# Designing a minibinder against a bacterial YCII-related domain protein

The target, a bacterial YCII-related domain-containing protein: MQQITDESMQQMLMQTKEYTLVLLKSVPNVQKENVQQILWEHGRRNFQLRAEGLINIVAPVTVENNLAGIAIFNADAEKVKEIMDGDPAVKEGIFTYEILSVRSFPGDSLA

The starting binder, 66 residues long: MLTEEEIEKGIDEIIKELGIKNLAQKVIIASLFRSQAKKRGFKDEKDLEEVKKYVRKYGPSYAMLI

Predicted complex (target, then binder):
């Protein structure tokens, strides 16, 4: 079992870098035809972004909340804004989003 | 032929059965249900039960479309 020392913590902290967190929010009472099709293409886009390494974590919220999900992008906020503005679910008003700059450890994954 | 009311009732029942609470996930489940019902032509209660069976099996995974 490895001990956590002040030095090892400092080394780990220096390995951190910035990522971009997206808070994806539901718009209530959406009155659109083809919501199913729009959400399917939104999801396809997310899978493509994961495959390209631009989305490292995606996590839908499972409790009752206007927050539909979160995503952590390996890209800066300006790039992520471009990505989100091109999202069909955002363009059609099904979702809105908020962007937050965050820090984390490269290579972390859900176990 | 299935009515809109019967389709909505089926959707509500499966959402409750699966324990889906988030608005976005409810929309996805409803969307999947309607897509499957449309594929079958909205004919009768046998079709409704087949749609429910499909959504019960695959519906929870579709949350990842968010």
């Amino acid at each position: 079992m490895q001990q956590i020392t002040d030095e090892s913590m400092q080394q780990m902290l220096m390995q951190t870098k910035e990522y971009t967190l997206v808070l994806l929010k539901s718009v209530p009472n959406v009155q659109k035809e083809n919501v199913q099709q729009i959400l399917w293409e939104h999801g396809r886009r997310n899978f493509q972004l994961r495959a390209e390494g631009l989305i490292n974590i995606v996590a839908p919220v499972t409790v009752e909340n206007n927050l539909a999900g979160i995503a952590i992008f390996n890209a800066d906020a300006e790039k992520v804004k471009e990505i989100m503005d091109g999202d069909p679910a955002v363009k059609e008003g099904i979702f809105t989003y908020e962007i937050l700059s965050v820090r984390s450890f490269p290579g972390d994954s859900l176990a | 032929m299935l009515t809109e009311e019967e389709i909505e009732k089926g959707i509500d029942e499966i959402i409750k059965e699966l324990g889906i609470k988030n608005l976005a996930q409810k929309v996805i489940i409803a969307s999947l249900f309607r897509s499957q019902a449309k594929k079958r032509g909205f004919k009768d209660e046998k079709d409704l039960e087949e749609v429910k069976k499909y959504v019960r099996k695959y519906g929870p995974s579709y949350a990842m479309l968010i």

The site had a helical side, running from target Val35 to Asn46 and including Gln36, Leu39, Trp40 and His42. Beside it lay strand residues Ser26, Pro60, Ala68 and Phe95 and a loop from Val61 to Leu67. The binder approached with its second helix, the loop leading into it, and its C-terminal end. All structures and binding outcomes here are predictions from modeled interfaces, not measurements.

Each design was compared with its parent, the best sequence up to that point.

## Asn22Asp

With Asn22Asp applied, predicted binding was essentially unchanged. Binder Asn22, in the loop before helix 2, had packed against target Val61 and hydrogen-bonded to the backbone of Val61, Val63, Asn65 and Leu67. Aspartate gave these up, instead bonding to target Ser26, making a main-chain bond with Glu64 and resting on Ala68. Neighboring contacts shifted too, so an alternative polar network seems to have compensated. The parent was kept.

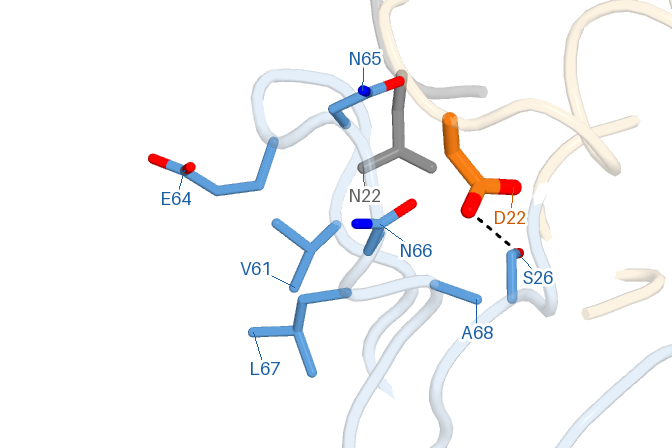
Asn22Asp near target Ser26, Val61, Glu64 and Ala68, with the old side chain gray, the new one orange and target residues blue. These views use one predicted model apiece and draw its polar contacts as dashes; the description keeps to bonds found in a majority of the models.

## Leu65Arg

Leu65Arg was predicted to make the binder less potent than its parent. Leu65, in the binder's tail, had lain against target Trp40 while its backbone bonded to His42. The arginine design gave no reliable pose and was dropped. A long, charged side chain may be hard to accommodate against this helix.

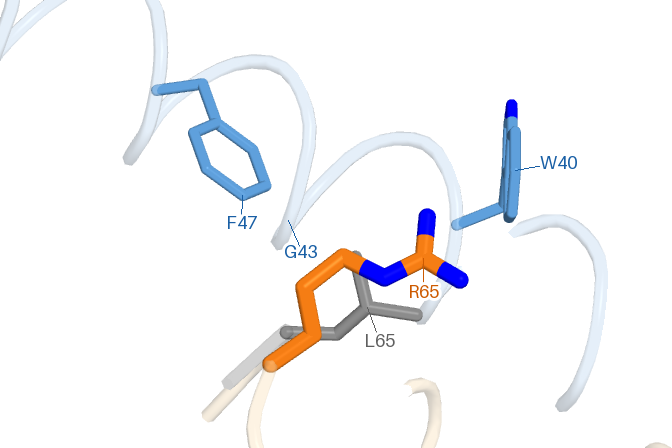
Leu65Arg with target Trp40, Gly43 and Phe47.

## Gln25Asn

Relative to the parent, Gln25Asn weakened the modeled interaction. From binder helix 2, Gln25 had reached the backbone of target Val61 with a hydrogen bond. Asparagine offers the same amide on a shorter arm, which may fit less well here, but no dependable complex emerged to test that idea. Gln25 stayed.

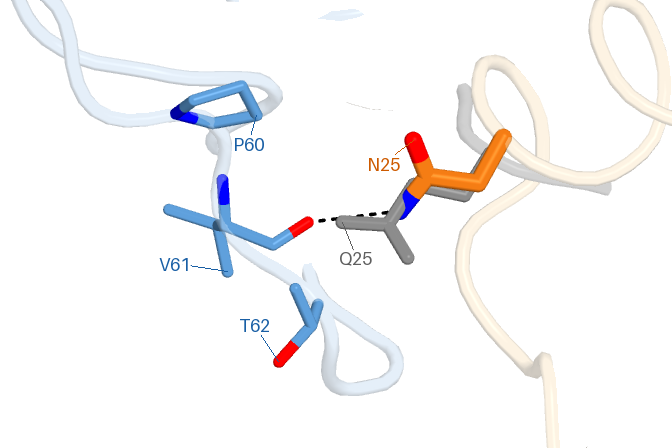
Gln25Asn beside target Pro60, Val61 and Thr62.

## Asn22Val

Adding Asn22Val made predicted binding weaker, and the design could not be placed on the target with confidence. Valine has no polar side-chain atoms, so it could presumably supply neither asparagine's bonds to the target loop nor the alternative that aspartate had found. It was discarded.

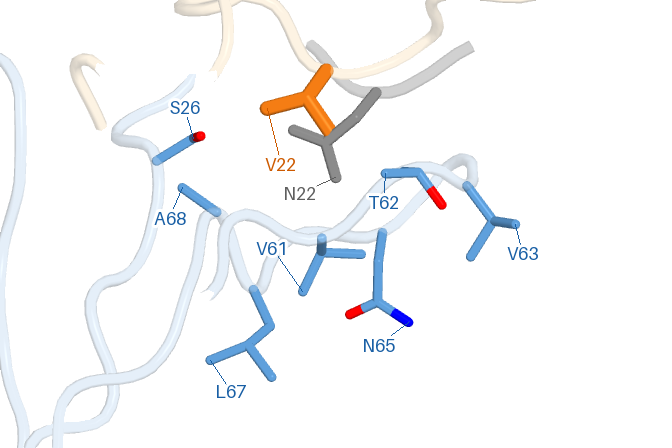
Asn22Val among target Ser26, Val61, Val63, Asn65 and Leu67.

## Met64Ile

When Met64Ile was applied, computed binding held about steady. Met64, in binder helix 3, had packed against target Pro60, which the shorter, branched isoleucine only grazed. Elsewhere, binder Ala24 gained a backbone bond to target Ser26, and binder Ser31 traded its packing on Gln36 for a bond to that residue's backbone and contact with Val35. These shifts may have offset the looser fit. The parent remained.

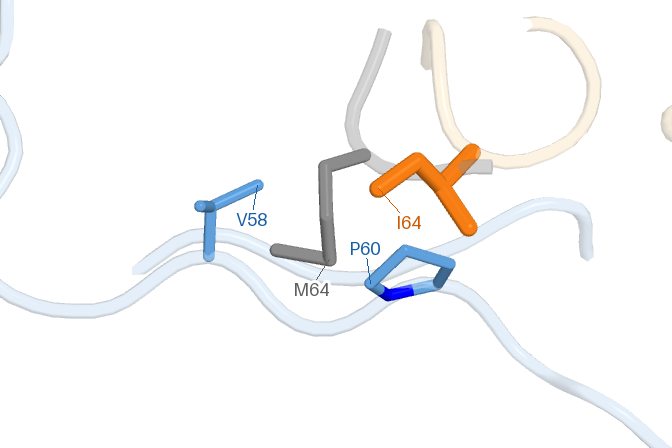
Met64Ile with target Val58 and Pro60.

## Tyr62Trp

Tyr62Trp left the binder about as potent as its parent in the prediction. Binder Tyr62, in helix 3, had rested on target Trp40, and the larger indole kept that contact while extending to Gln36. Either aromatic ring apparently covered this patch adequately, and tyrosine was retained.

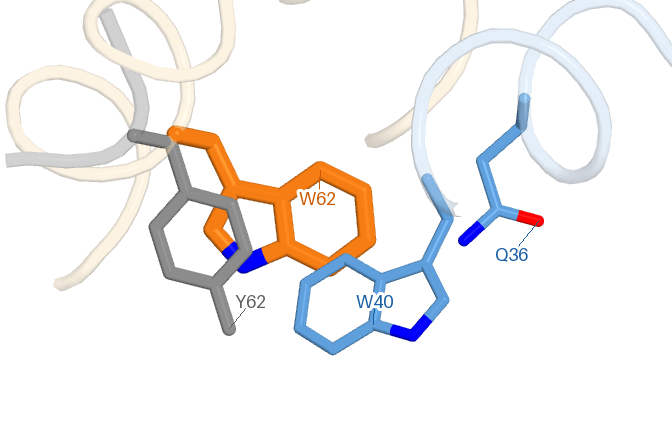
Tyr62Trp next to target Gln36 and Trp40.

## Leu65Gln

Compared with the parent, Leu65Gln made the modeled interaction neither stronger nor weaker. Glutamine lost leucine's backbone bond to target His42 but packed against Leu39 as well as Trp40. Binder Ala24 and Ser31 gained bonds to the target, while Gln25 lost its bond to Val61. Since a neutral amide was tolerated, arginine's difficulty probably lay in charge or length more than polarity. Leu65 was kept.

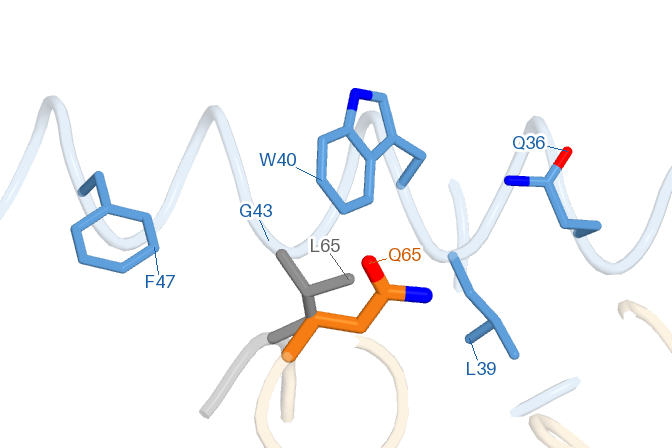
Leu65Gln with target Gln36, Leu39, Trp40 and Gly43.

## Met64Leu

Adding Met64Leu made no real difference to expected binding. Leucine preserved methionine's packing on target Pro60. Binder Ser31 shifted as it had with isoleucine, and binder Ala24 lost contact with target Phe95. Position 64 thus seemed indifferent among these medium-sized hydrophobic residues, and the parent stood.

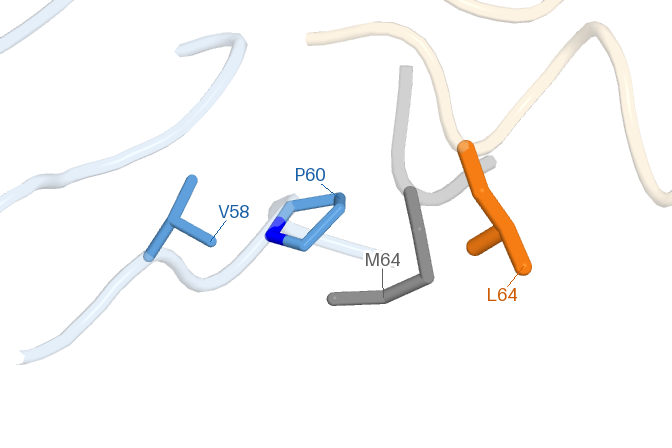
Met64Leu near target Val58 and Pro60.

## Ile28Val

With Ile28Val, predicted binding strengthened greatly. Ile28, in binder helix 2, had only brushed target Leu39, yet the smaller valine packed against both Leu39 and Gln36. Binder Ser31 gained contact with target Val35 and bonds to the backbone of Val35 and Gln36. The bonds from binder Gln25 to target Val61 and from the Ile66 backbone to Asn46 were lost.

Removing a methyl group probably let helix 2 settle more snugly against the target helix. Some of the Ser31 contacts had also appeared in designs that brought no gain, so they are unlikely to be the whole explanation. This design became the parent.

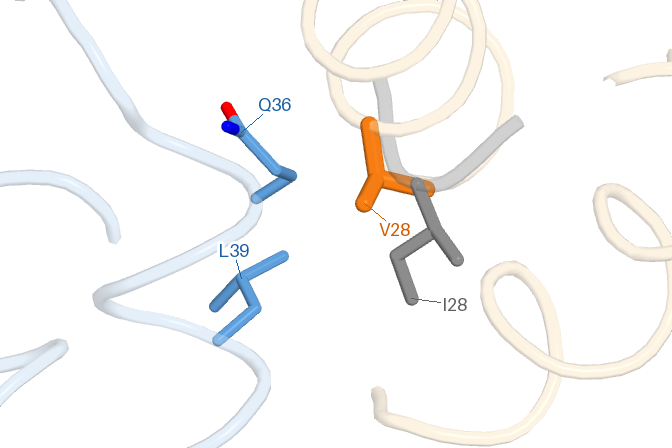
Ile28Val facing target Gln36 and Leu39.

## Leu23Arg

Leu23Arg was predicted to leave potency level with that of the new parent. Leu23, at the start of binder helix 2, had only skimmed target Ser26 and Asn65. Arginine formed a hydrogen bond to target Asn66, but such bonds often yield little when water can serve the same partners. The substitution was not carried forward.

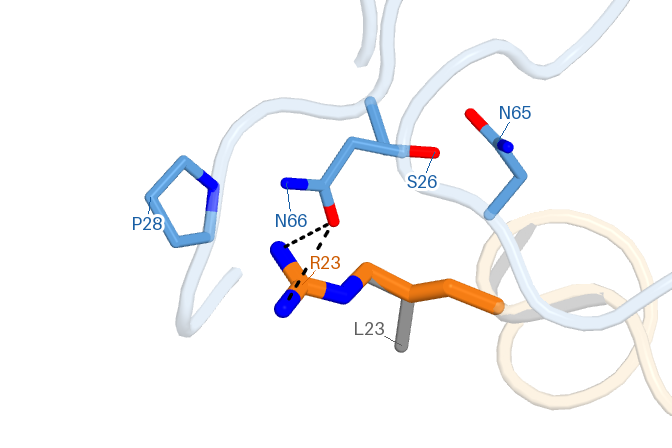
Leu23Arg with target Ser26, Pro28, Asn65 and Asn66.

## Asn22Lys

Relative to the parent, Asn22Lys made the computed interaction far weaker. Binder Asn22 had still been bonded along the backbone of the target loop and packed against Val61 and Thr62, whereas lysine gave no trustworthy pose. Taken with aspartate and valine, this suggested a need for a side chain that is both short and polar. Asn22 stayed.

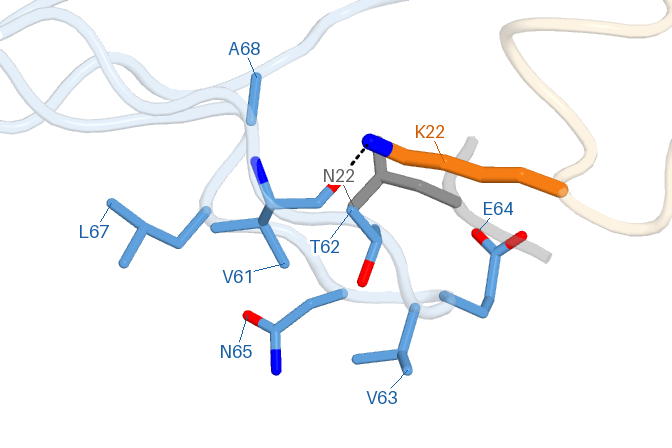
Asn22Lys beside target residues Val61 to Asn65, Leu67 and Ala68.

## Ala63Leu

Adding Ala63Leu made predicted binding much weaker. At this position in binder helix 3, alanine and leucine alike had only marginal contact with target Pro60, so the contacts did not explain the loss. The extra bulk may have disturbed the binder's own packing near its tail. Alanine was retained.

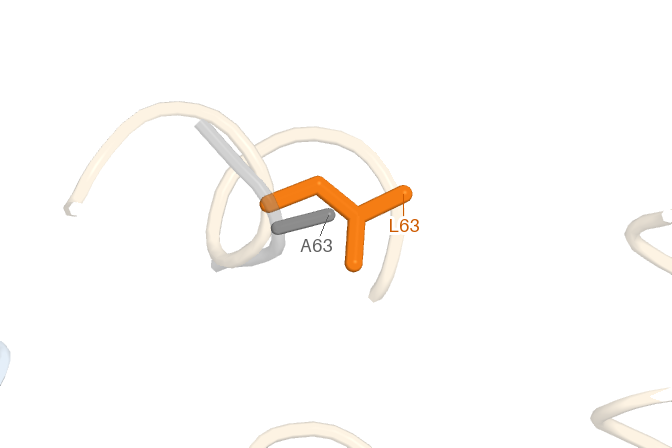
Ala63Leu, with no target residue close enough to be drawn.

## Leu23His

When Leu23His was applied, modeled binding stayed about the same. Like leucine, histidine lay lightly against target Ser26 and Asn65, and it also brushed Val27. With aliphatic, charged and aromatic side chains all performing alike, binder position 23 looked permissive. The parent was unchanged.

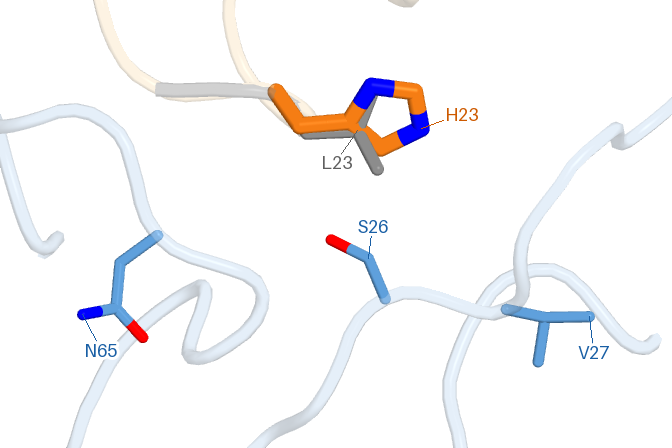
Leu23His near target Ser26, Val27 and Asn65.

## Ile66Lys

Ile66Lys rendered the binder less potent than its parent in the prediction. The binder's terminal Ile66 had packed against target Pro60, Ala68 and Phe95, with its backbone bonded to His42. Lysine kept Pro60 and His42, reached Val58 and restored the backbone bond to Asn46, but left Ala68 and Phe95. Binder Gln25 regained its bond to target Val61, while Leu65 lost its own to His42. The added bonds apparently could not pay for weaker coverage of the hydrophobic patch, and Ile66 was kept.

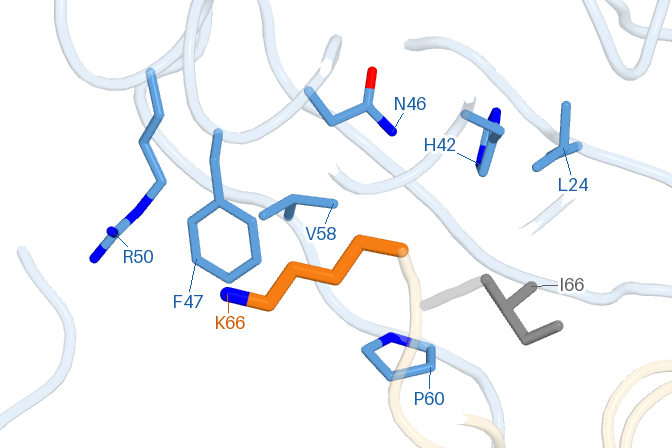
Ile66Lys among target His42, Asn46, Arg50, Val58 and Pro60.

## Gln25Tyr

Against the parent, Gln25Tyr made the expected interaction far weaker and left no credible pose. Binder Gln25 was by then only in glancing contact with target Pro60, Val61 and Thr62, so a lost hydrogen bond was an unlikely cause. Both a shorter and a bulkier replacement had now done worse, suggesting that glutamine's slender, flexible shape suited the space. Tyrosine was not adopted.

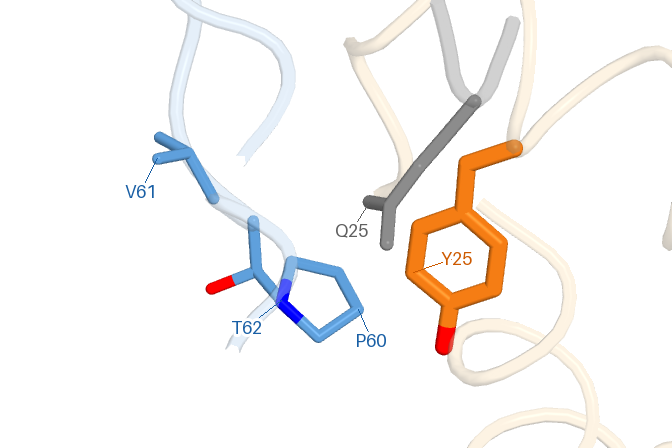
Gln25Tyr with target Pro60, Val61 and Thr62.

## Val27Leu

Adding Val27Leu made predicted binding tighter. Val27, in binder helix 2, had scarcely reached target Val35, while leucine packed against both Val35 and Val30. The longer side chain seems to have closed a hydrophobic gap, and leucine also suits a helix better than valine does. This design, carrying Val27Leu/Ile28Val, became the parent.

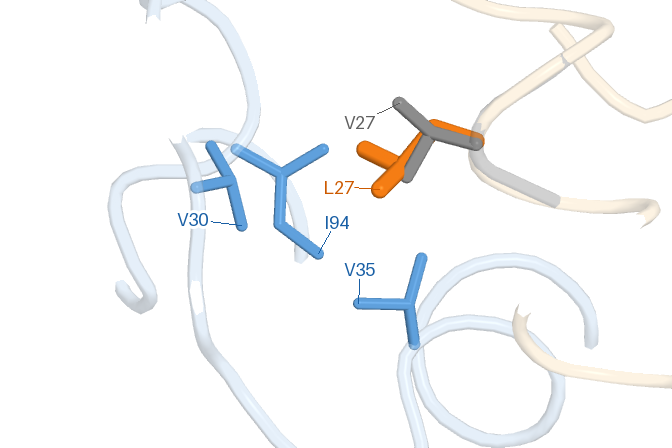
Val27Leu near target Val30, Val35 and Ile94.

## Leu32His

With Leu32His applied, computed binding weakened sharply. Leu32, in binder helix 2, had packed against target Gln36, but histidine made only slight contact with Gln36 and Trp40. Binder Val28 lost Gln36 too, and Leu23 lost target Asn65 and Asn66, despite new contacts from binder Lys21, Gln25 and Leu27. The polar ring probably unsettled the seating of the helix. Leu32 remained.

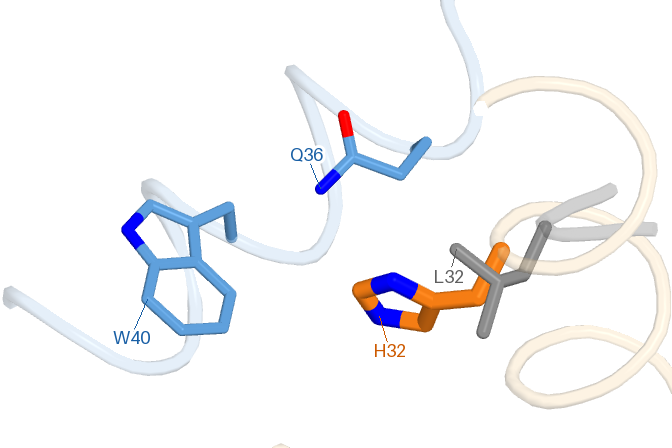
Leu32His beside target Gln36 and Trp40.

## Lys21Phe

Lys21Phe was predicted to make the binder far less potent than its parent. Lys21, next to Asn22 in the binder loop, had packed against target Val63, and the phenylalanine design had no convincing pose. A rigid ring may have distorted the loop or sacrificed a favorable charge near target Glu64, though neither could be confirmed. The parent was kept.

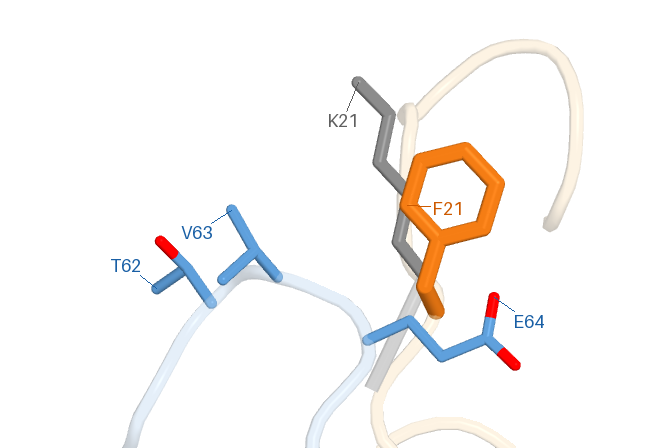
Lys21Phe with target Thr62, Val63 and Glu64.

## The final design

The best design overall carried Val27Leu/Ile28Val. It was predicted to bind far better than the starting binder, and its interface was modeled with confidence.

Its sequence: MLTEEEIEKGIDEIIKELGIKNLAQKLVIASLFRSQAKKRGFKDEKDLEEVKKYVRKYGPSYAMLI

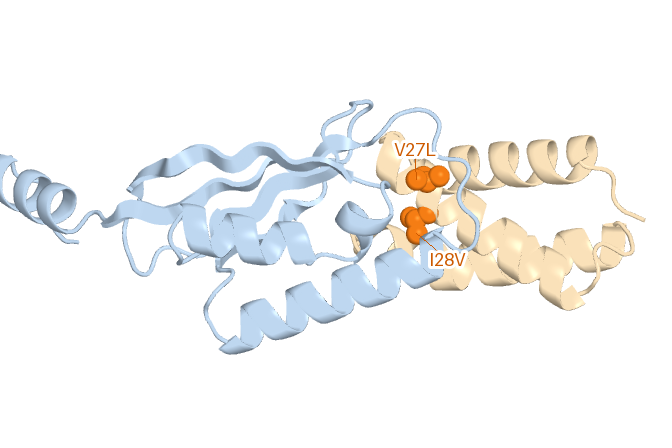
The final complex, with the target pale blue, the binder pale orange and the side chains that differ from the start as orange spheres.

## What this target wants from a binder

The predictions favored a closely fitted hydrophobic face on binder helix 2: leucine at 27 for target Val30 and Val35, the smaller valine at 28 for Gln36 and Leu39, and leucine over histidine at 32 for Gln36. In the final model, binder Ser31 and Ser35 added hydrogen bonds to target Gln36, and binder Ala24 sat on Ala68 and Phe95, though these positions were never varied.

At the target's Val61 to Leu67 loop, they favored a short polar residue at binder position 22, asparagine or aspartate, and disfavored valine and lysine. Nearby, binder Lys21 and Gln25 were best left in place, with aromatic replacements predicted to be especially costly. Position 23 accepted varied chemistry.

At the binder's C-terminal end, the models supported an aromatic residue at 62 and an uncharged one at 65 against target Trp40, a small residue at 63, a medium hydrophobic one at 64 by Pro60, and isoleucine at 66 over Pro60, Ala68 and Phe95. Long, positively charged side chains at 65 or 66 were best avoided. Throughout, the predicted gains came with better-fitting nonpolar side chains, while an extra hydrogen bond alone was not enough.